Side-chain changes in a minibinder against a 3'-5' exoribonuclease domain

The target was a 3'-5' exoribonuclease Rv2179c-like domain-containing protein from Alphaproteobacteria.

Target sequence: MSDTPLEPIFIVTDIEADGPTPLHSSMLSFASVAIEADGTPHGEFEAQLTPRPDRKPDETTMEWWATQPEAWAATTANAEDPAVVMPRFADWVESLPGPKVFVAAPMIFDGLWMDHYLDEFAGTRVLGGPFKSRQIFKGGGVCLYTMAGTLRGVPYLDWGMSKLPAEFYGHIAHTHKAIDDARGFAHVLVELFKISRALPPITGSKSDFR

Starting binder sequence: GPPGFDDPDVTPEDFRAIMEEARAKYGVPKDPSSQPDPDDENAVGRAAYLKQLLDEIRRAKRAERER

A model of the two together, with the target as the first chain:
């Protein structure tokens, strides 16, 4: 009898916001693409969120949005209360089979926004650990920016995601709509796993480092 | 998303510079937390001018890469 563990499902997430941090501003939308390392799709989640009344749009960010009326309309249309959206997202992630791994580019930006909103509105986190009873993600997540930069073998200051060829993005346009951008990053992740699988594994004595 | 994360051709410094240029020509926005009122010619003009400057930076950076 074979008792093979289920393959991880990567939850590739992109967010749009009216400012730089969730401490001062609001997330306006996010989207997630659920995909296995080999490209097997497991669905998508997309939502627009009402701005929080105790937060303030950032002036510079909003001047940029003024140049993007189509993207702004898509980002703000049919917005829902975060208190409704975030539990629904958490339920969706839990409904997927096997372990789920959070992915963003860069992880520290989109991960910060999602972690704050999951904590505030859904009683969970991106990095749940022993401090929350509900665990929807496994591990520390994947920073797509770092994964791509490392596998490209270039100096750190050349790690920009824009330097990847268009075929890594599946020729998906960068529209500033969360779902389109998340789909592009999901394609990048699958391409990077092809590169990673071709590398020789690291072997040797087990470290006691923690 | 905004320059610095999602725009390969426009740095945050670039955007700040063109924002100041648009403010010099059209003034400081009355309500920067909202989309421009379509009946406010000054607000519409500022947003259009800022987009024009943004597109010019993008074109220049792409041409530089292709040389």
């Amino acid at each position: 009898m074979s008792d093979t563990p289920l393959e991880p499902i990567f939850i590739v997430t992109d967010i749009e916001a009216d400012g730089p941090t969730p401490l001062h501003s609001s997330m306006l939308s996010f989207a997630s693409v659920a995909i296995e390392a080999d490209g097997t799709p497991h669905g998508e989640f997309e939502a627009q969120l009402t701005p929080r009344p105790d937060r303030k749009p950032d002036e510079t960010t909003m001047e940029w949005w003024a140049t993007q009326p189509e993207a702004w309309a898509a980002t703000t249309a049919n917005a829902e209360d975060p208190a409704v959206v975030m539990p629904r997202f958490a339920d969706w992630v839990e409904s997927l089979p096997g372990p789920k791994v959070f992915v963003a580019a860069p992880m520290i930006f989109d991960g910060l926004w999602m972690d704050h909103y999951l904590d505030e509105f859904a009683g969970t986190r991106v990095l749940g650990g022993p401090f929350k009873s509900r665990q929807i993600f496994k591990g520390g997540g994947v920073c797509l920016y770092t994964m791509a930069g490392t596998l490209r073998g270039v100096p750190y200051l050349d790690w920009g995601m824009s330097k990847l060829p268009a075929e890594f993005y599946g020729h998906i346009a960068h529209t500033h709509k969360a779902i389109d951008d998340a789909r592009g990053f999901a394609h990048v992740l699958v391409e990077l796993f092809k590169i990673s699988r071709a590398l020789p594994p690291i072997t040797g004595s087990k470290s006691d480092f923690r | 998303g905004p320059p610095g994360f999602d725009d390969p051709d426009v740095t945050p410094e670039d955007f700040r510079a063109i924002m100041e240029e648009a403010r010099a020509k059209y003034g400081v926005p009355k309500d920067p937390s909202s989309q421009p009122d379509p009946d406010d010619e000054n607000a519409v003009g500022r947003a259009a001018y800022l987009k024009q400057l943004l597109d010019e930076i993008r074109r220049a950076k792409r041409a530089e890469r292709e040389r």

All structures and binding effects described here came from computation, not from experiment.

The first variant, R16K in the binder's first helix, was predicted to diminish binding. The arginine had only grazed target T60, and with lysine the binder could not be placed reliably. Since the charge was conserved and the original contact marginal, the interface offered little explanation. The starting design was retained.

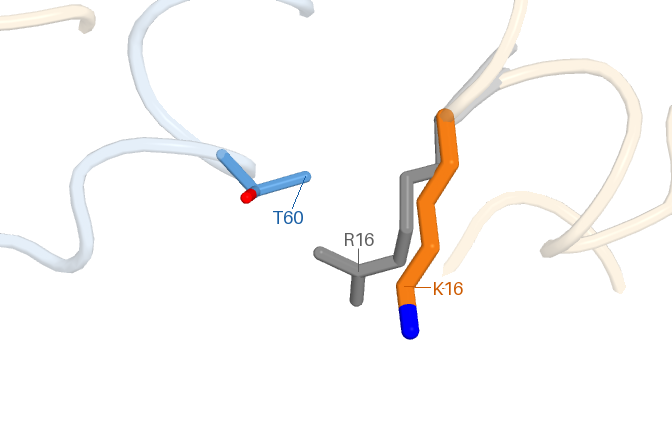
R16K near target T60, overlaid on the earlier pose, with the old side chain gray, the new one orange and target residues blue. These views use one predicted model apiece and draw its polar contacts as dashes; the text follows the consensus of the predictions, so the two can differ.

P36F, in the second helix, was also predicted to diminish binding and was dropped. The proline had rested against target A66, whereas the phenylalanine variant had no dependable pose. A large, rigid ring may have been hard to accommodate there.

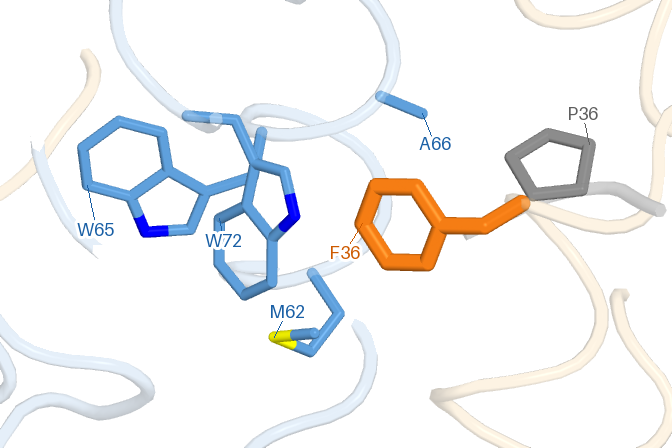
P36F beside target M62, W65, A66 and W72.

For M19R/R58I, the prediction was a boost in binding. Binder M19, in the first helix, had lain against target T60 and E63. Arginine preserved that packing while adding a hydrogen bond to T60 and a salt bridge to E63, and binder P32 also reached E63. In the third helix, I58 gave up the arginine's faint contact with target Q68 and H176. Placing a positive charge beside a glutamate was the likelier source of the gain, although neither mutation was tested alone. Both were carried forward.

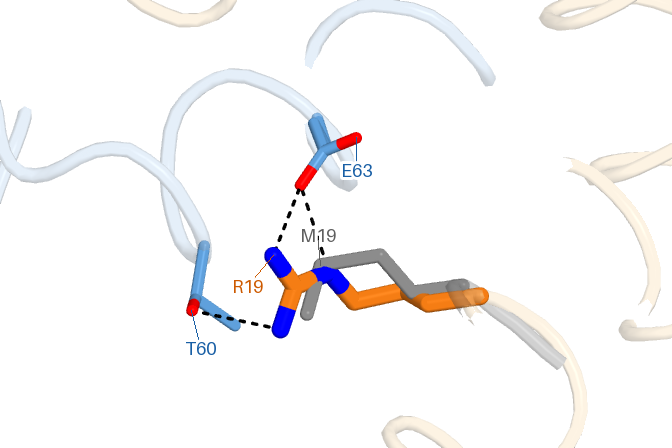
M19R with target T60 and E63.

P2T, in the N-terminal loop, was predicted to diminish binding sharply relative to this new best design. Proline had nestled against target T61 and W64, and threonine left the binding mode uncertain. The proline ring may have supplied both a nonpolar surface and a restraint on the chain end, so it stayed.

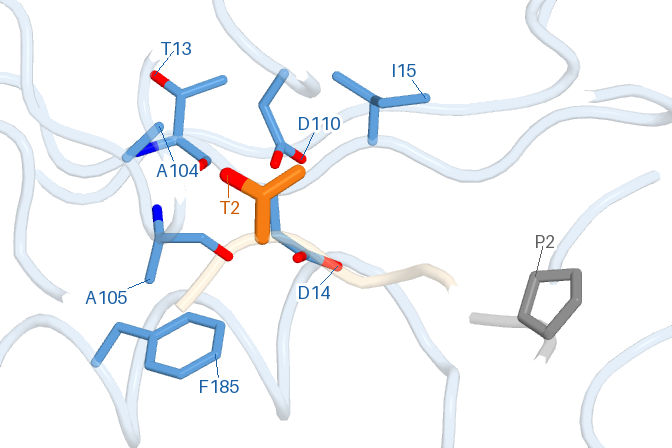
P2T overlaid on the earlier pose, with target residues including D14, I15, D110 and F185.

A large predicted drop in binding followed P29K, which was discarded. This loop proline had only brushed target E63, and the lysine variant yielded no trustworthy placement. Proline may have mattered more for shaping the loop before the second helix than for touching the target.

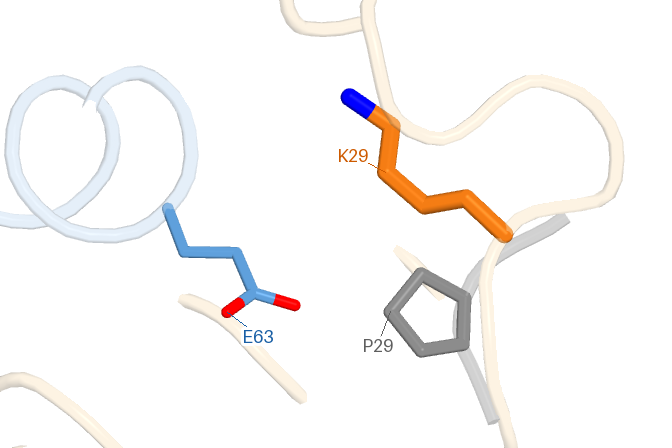
P29K near target E63.

P32A was predicted to boost binding and joined the best design so far. Alanine sat against target E59 and E63 just as proline had, while binder R19 lost its packing against target T60. The contacts did not explain the gain, though alanine may have suited the second helix better.

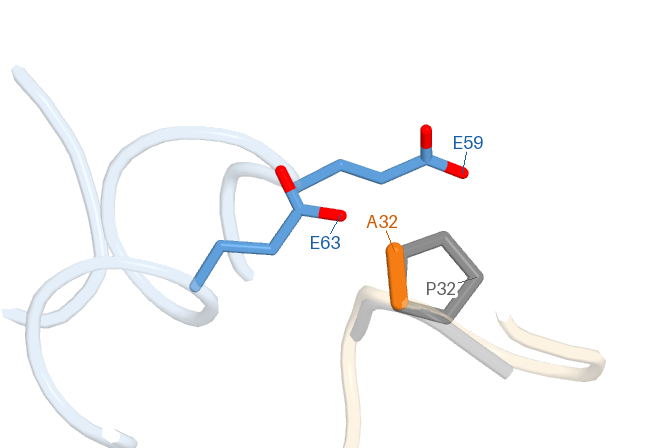
P32A with target E59 and E63.

F15Y, in the first helix, was predicted to diminish binding. Tyrosine maintained the phenylalanine's packing against target T60 and W64 and added hydrogen bonds to their backbone. Those apparently useful contacts did not account for the loss, and the variant was set aside.

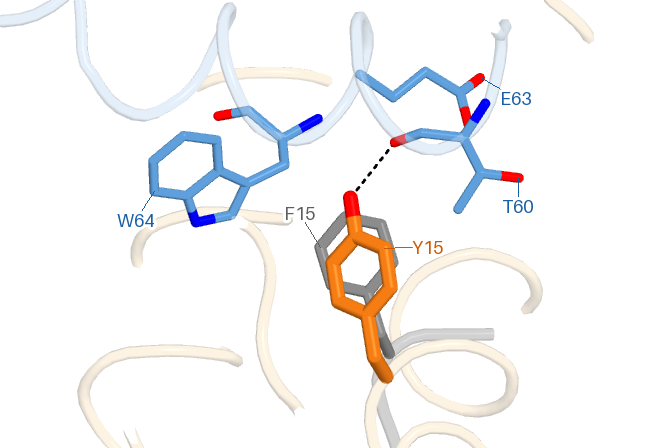
F15Y with target T60, E63 and W64.

With P29R, predicted binding diminished. Arginine made fuller contact with target E63 than proline had, binder R19 re-engaged target T60, and binder S34 met target M62. However, binder R23 lost its salt bridge to E63, and binder A32 left target E59 and E63. As with lysine, removing the proline may have unsettled the neighboring structure. P29 remained.

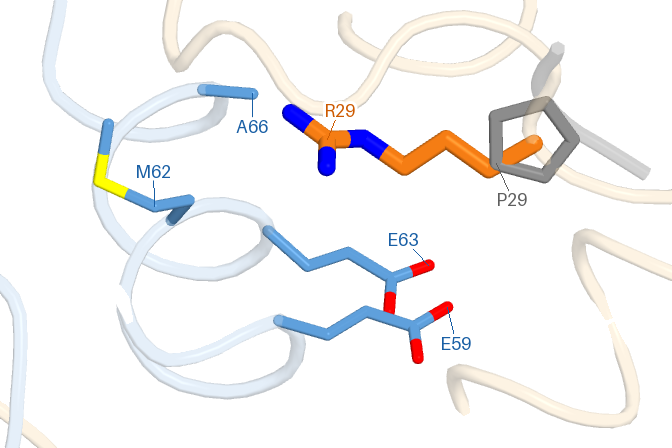
P29R among target E59, M62, E63 and A66.

Q35A/P36L, in the second helix, was predicted to boost binding. Glutamine had leaned on target W72, whereas alanine lay against target M62 and E63. Leucine extended the proline's contact with target A66 to M62, W65 and W72, a nonpolar patch that it may have fitted more readily than the stiffer phenylalanine. Elsewhere, binder R19 regained target T60 and binder R23 paired with target E59, while binder G1, P2 and A32 each lost some contact. The credit could not be divided between the mutations, and both were kept.

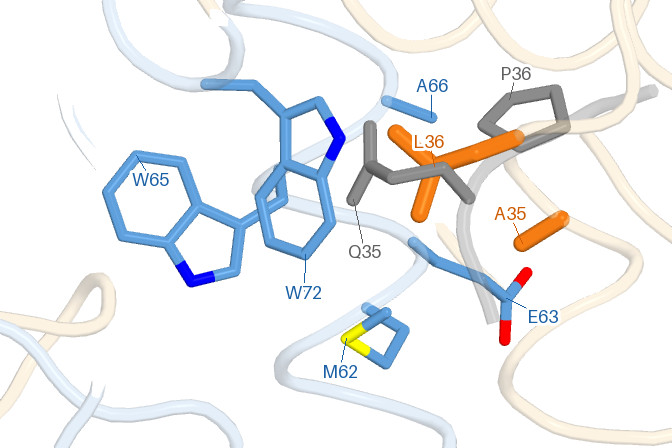
Q35A/P36L with target M62, E63, W65, A66 and W72, the old binder overlaid on the new pose.

D9K/A47V was predicted to diminish binding greatly and was not kept. Neither aspartate nor lysine at binder loop position 9 held a lasting target contact, and valine in the third helix met target A66 as alanine had. Binder A35 lost target E63, while the backbone of binder G1 bonded to target H176. Either the charge reversal or valine's poorer fit to a helix could have been responsible.

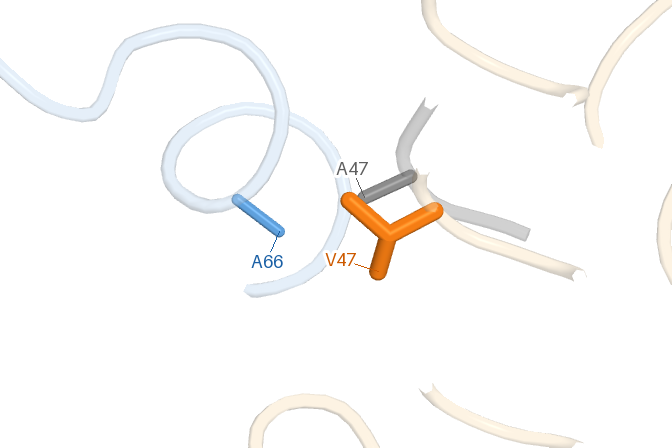
A47V opposite target A66.

Predicted binding also fell steeply with A32L/R46K, and the pair was rejected. Binder A32 had fitted against target P57, E59 and M62, while R46 in the third helix had only skimmed target E63. The variant had no reliable pose. Leucine may have crowded a site suited to small residues, but the lysine's effect was not separated.

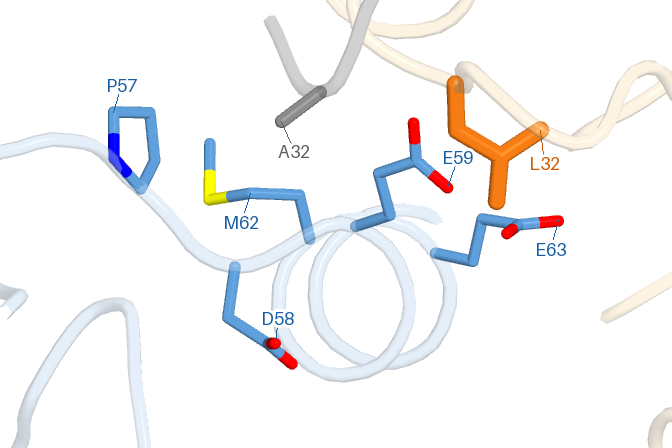
A32L overlaid on the earlier pose, with target P57, D58, E59, M62 and E63.

R23N/L50F was predicted to diminish binding severely. Binder R23, in the first helix, had formed salt bridges with target E59 and E63, and L50, in the third, had rested on target E63 and T67. No credible pose emerged. Short, neutral asparagine could not supply those salt bridges, and phenylalanine may have added crowding. Both original residues stayed.

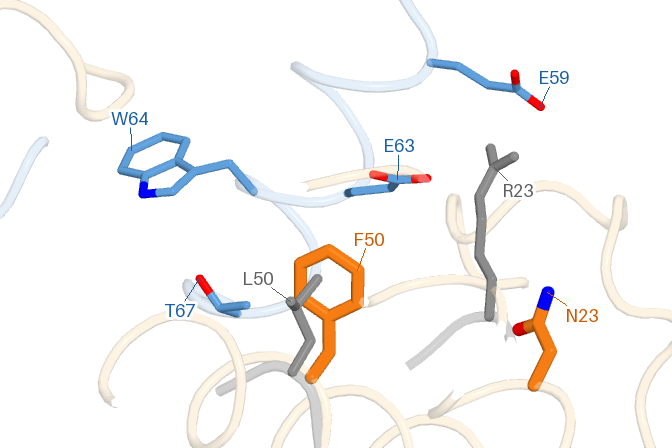
R23N/L50F with target E59, E63, W64 and T67.

P8F left predicted binding essentially unchanged. Both side chains at this loop position touched target S162, so the larger ring found no new partner. Binder G1 regained its backbone hydrogen bond to target H176 and binder P2 returned to target W64, without net benefit. Proline was retained.

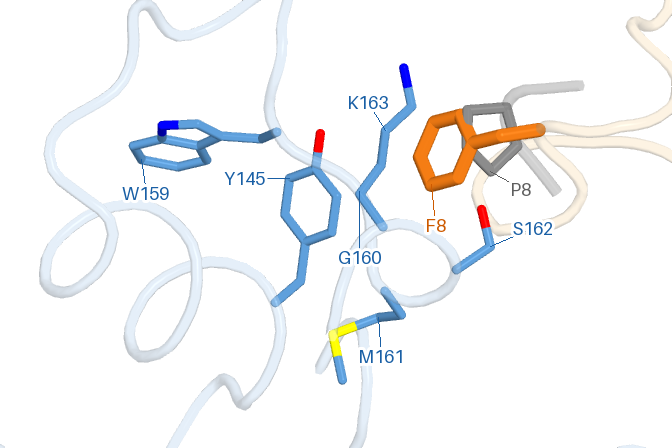
P8F near target S162 and its neighbors, including Y145, W159 and M161.

For D6Y/A47M, binding was predicted to diminish substantially. Loop residue D6 had lacked a stable target contact, whereas tyrosine reached target H174 and F185. Methionine, like alanine, met target A66. Binder G1 formed a backbone hydrogen bond with target I15 and binder L54 reached target T67, but binder L50 lost target E63 and T67. The new contacts may have come at the cost of shifting the third helix, though neither mutation could be blamed alone. Both were dropped.

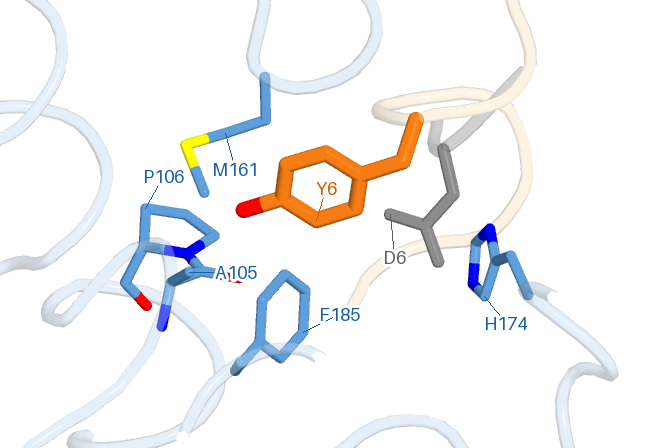
D6Y with target residues including P106, H174 and F185, the old binder overlaid on the new pose.

K51R, in the third helix, made no appreciable difference to predicted binding and was not adopted. Both long, basic side chains lay against target T67, and arginine added no new interaction.

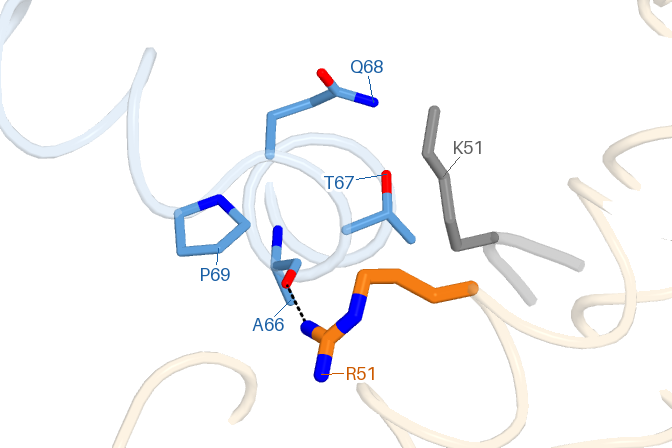
K51R beside target A66, T67, Q68 and P69.

F15Y, now made in the design carrying Q35A/P36L, was predicted to boost binding strongly and was kept. As before, tyrosine preserved the ring's packing against target T60 and W64 and hydrogen-bonded to their backbone. This time binder P2 took over from P3 against W64, and binder L54 reached target T67. The tyrosine's own contacts did not explain the reversal. The altered second helix may have seated the binder so that those bonds paid off, a reminder that a mutation's effect can depend on its background.

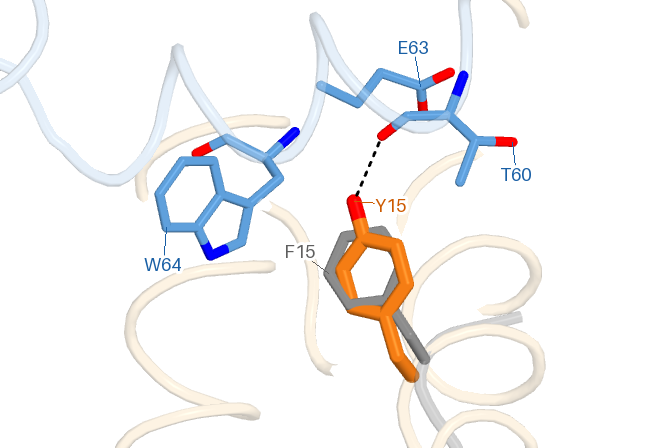
F15Y alongside target T60, E63 and W64.

R46F was predicted to diminish binding and was discarded. Phenylalanine pressed against target E63, which arginine had scarcely reached. Exchanging a positive charge for a nonpolar ring beside a carboxylate was plausibly unfavorable, despite the closer contact.

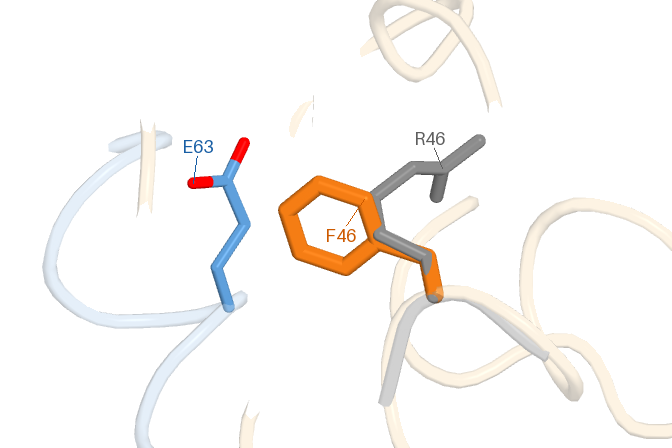
R46F near target E63.

P2M was predicted to diminish binding by a wide margin. Proline had lain against target T61 and W64, whereas methionine went to target E16, A17, W65 and F109. The backbone of binder G1 bonded to target D14, H176 and D181, while binder A32 lost target D58 and binder A35 lost target M62. As with threonine, losing the proline may have freed the N-terminus from a favorable position. P2 was retained.

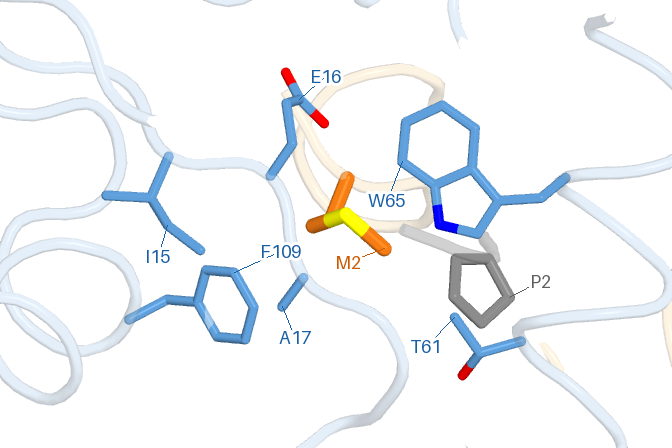
P2M with target I15, E16, A17, T61, W65 and F109, the old binder overlaid on the new pose.

The best design overall therefore carried F15Y/M19R/P32A/Q35A/P36L/R58I. It had a confidently modelled interface and was predicted to bind far better than the starting design.

Final binder sequence: GPPGFDDPDVTPEDYRAIREEARAKYGVPKDASSALDPDDENAVGRAAYLKQLLDEIIRAKRAERER

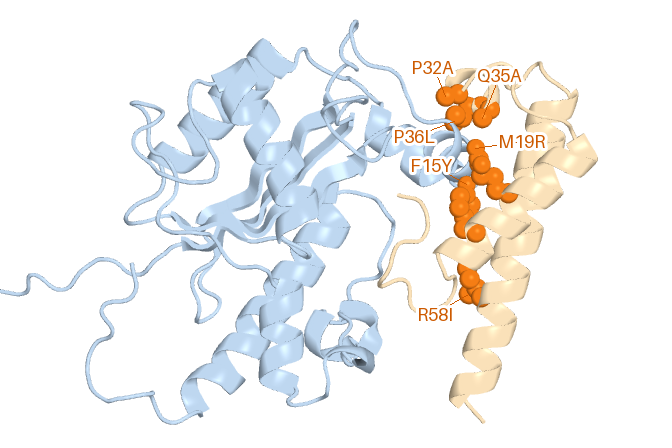
The whole final complex, with the target pale blue, the binder pale orange and side chains that differ from the start as orange spheres.

The predictions favored a binder built around the target helix from E59 to T67. They favored arginines at binder positions 19 and 23 to pair with target E59 and E63, and small alanines at 32 and 35 close to target M62. Leucine at binder 36 covered target M62, W65, A66 and W72. With that second helix in place, tyrosine at binder 15 offered both packing and backbone hydrogen bonds at target T60 and W64. On the third helix, binder A47 faced target A66, while L50, L54 and either lysine or arginine at 51 lay along target T67. The N-terminal loop added contacts through binder P2 at target T61 and W64, and through F5, D6 and P8 around target Y145 and S162.

The predictions argued against replacing binder prolines 2 and 29, putting phenylalanine at 36 or 46, or exchanging R16 for lysine. Larger residues at binder 32, 47 and 50 and the loss of R23 were also disfavored, although only as parts of paired mutations. Extra contacts alone were a poor guide, particularly when they came at the expense of those along the central target helix.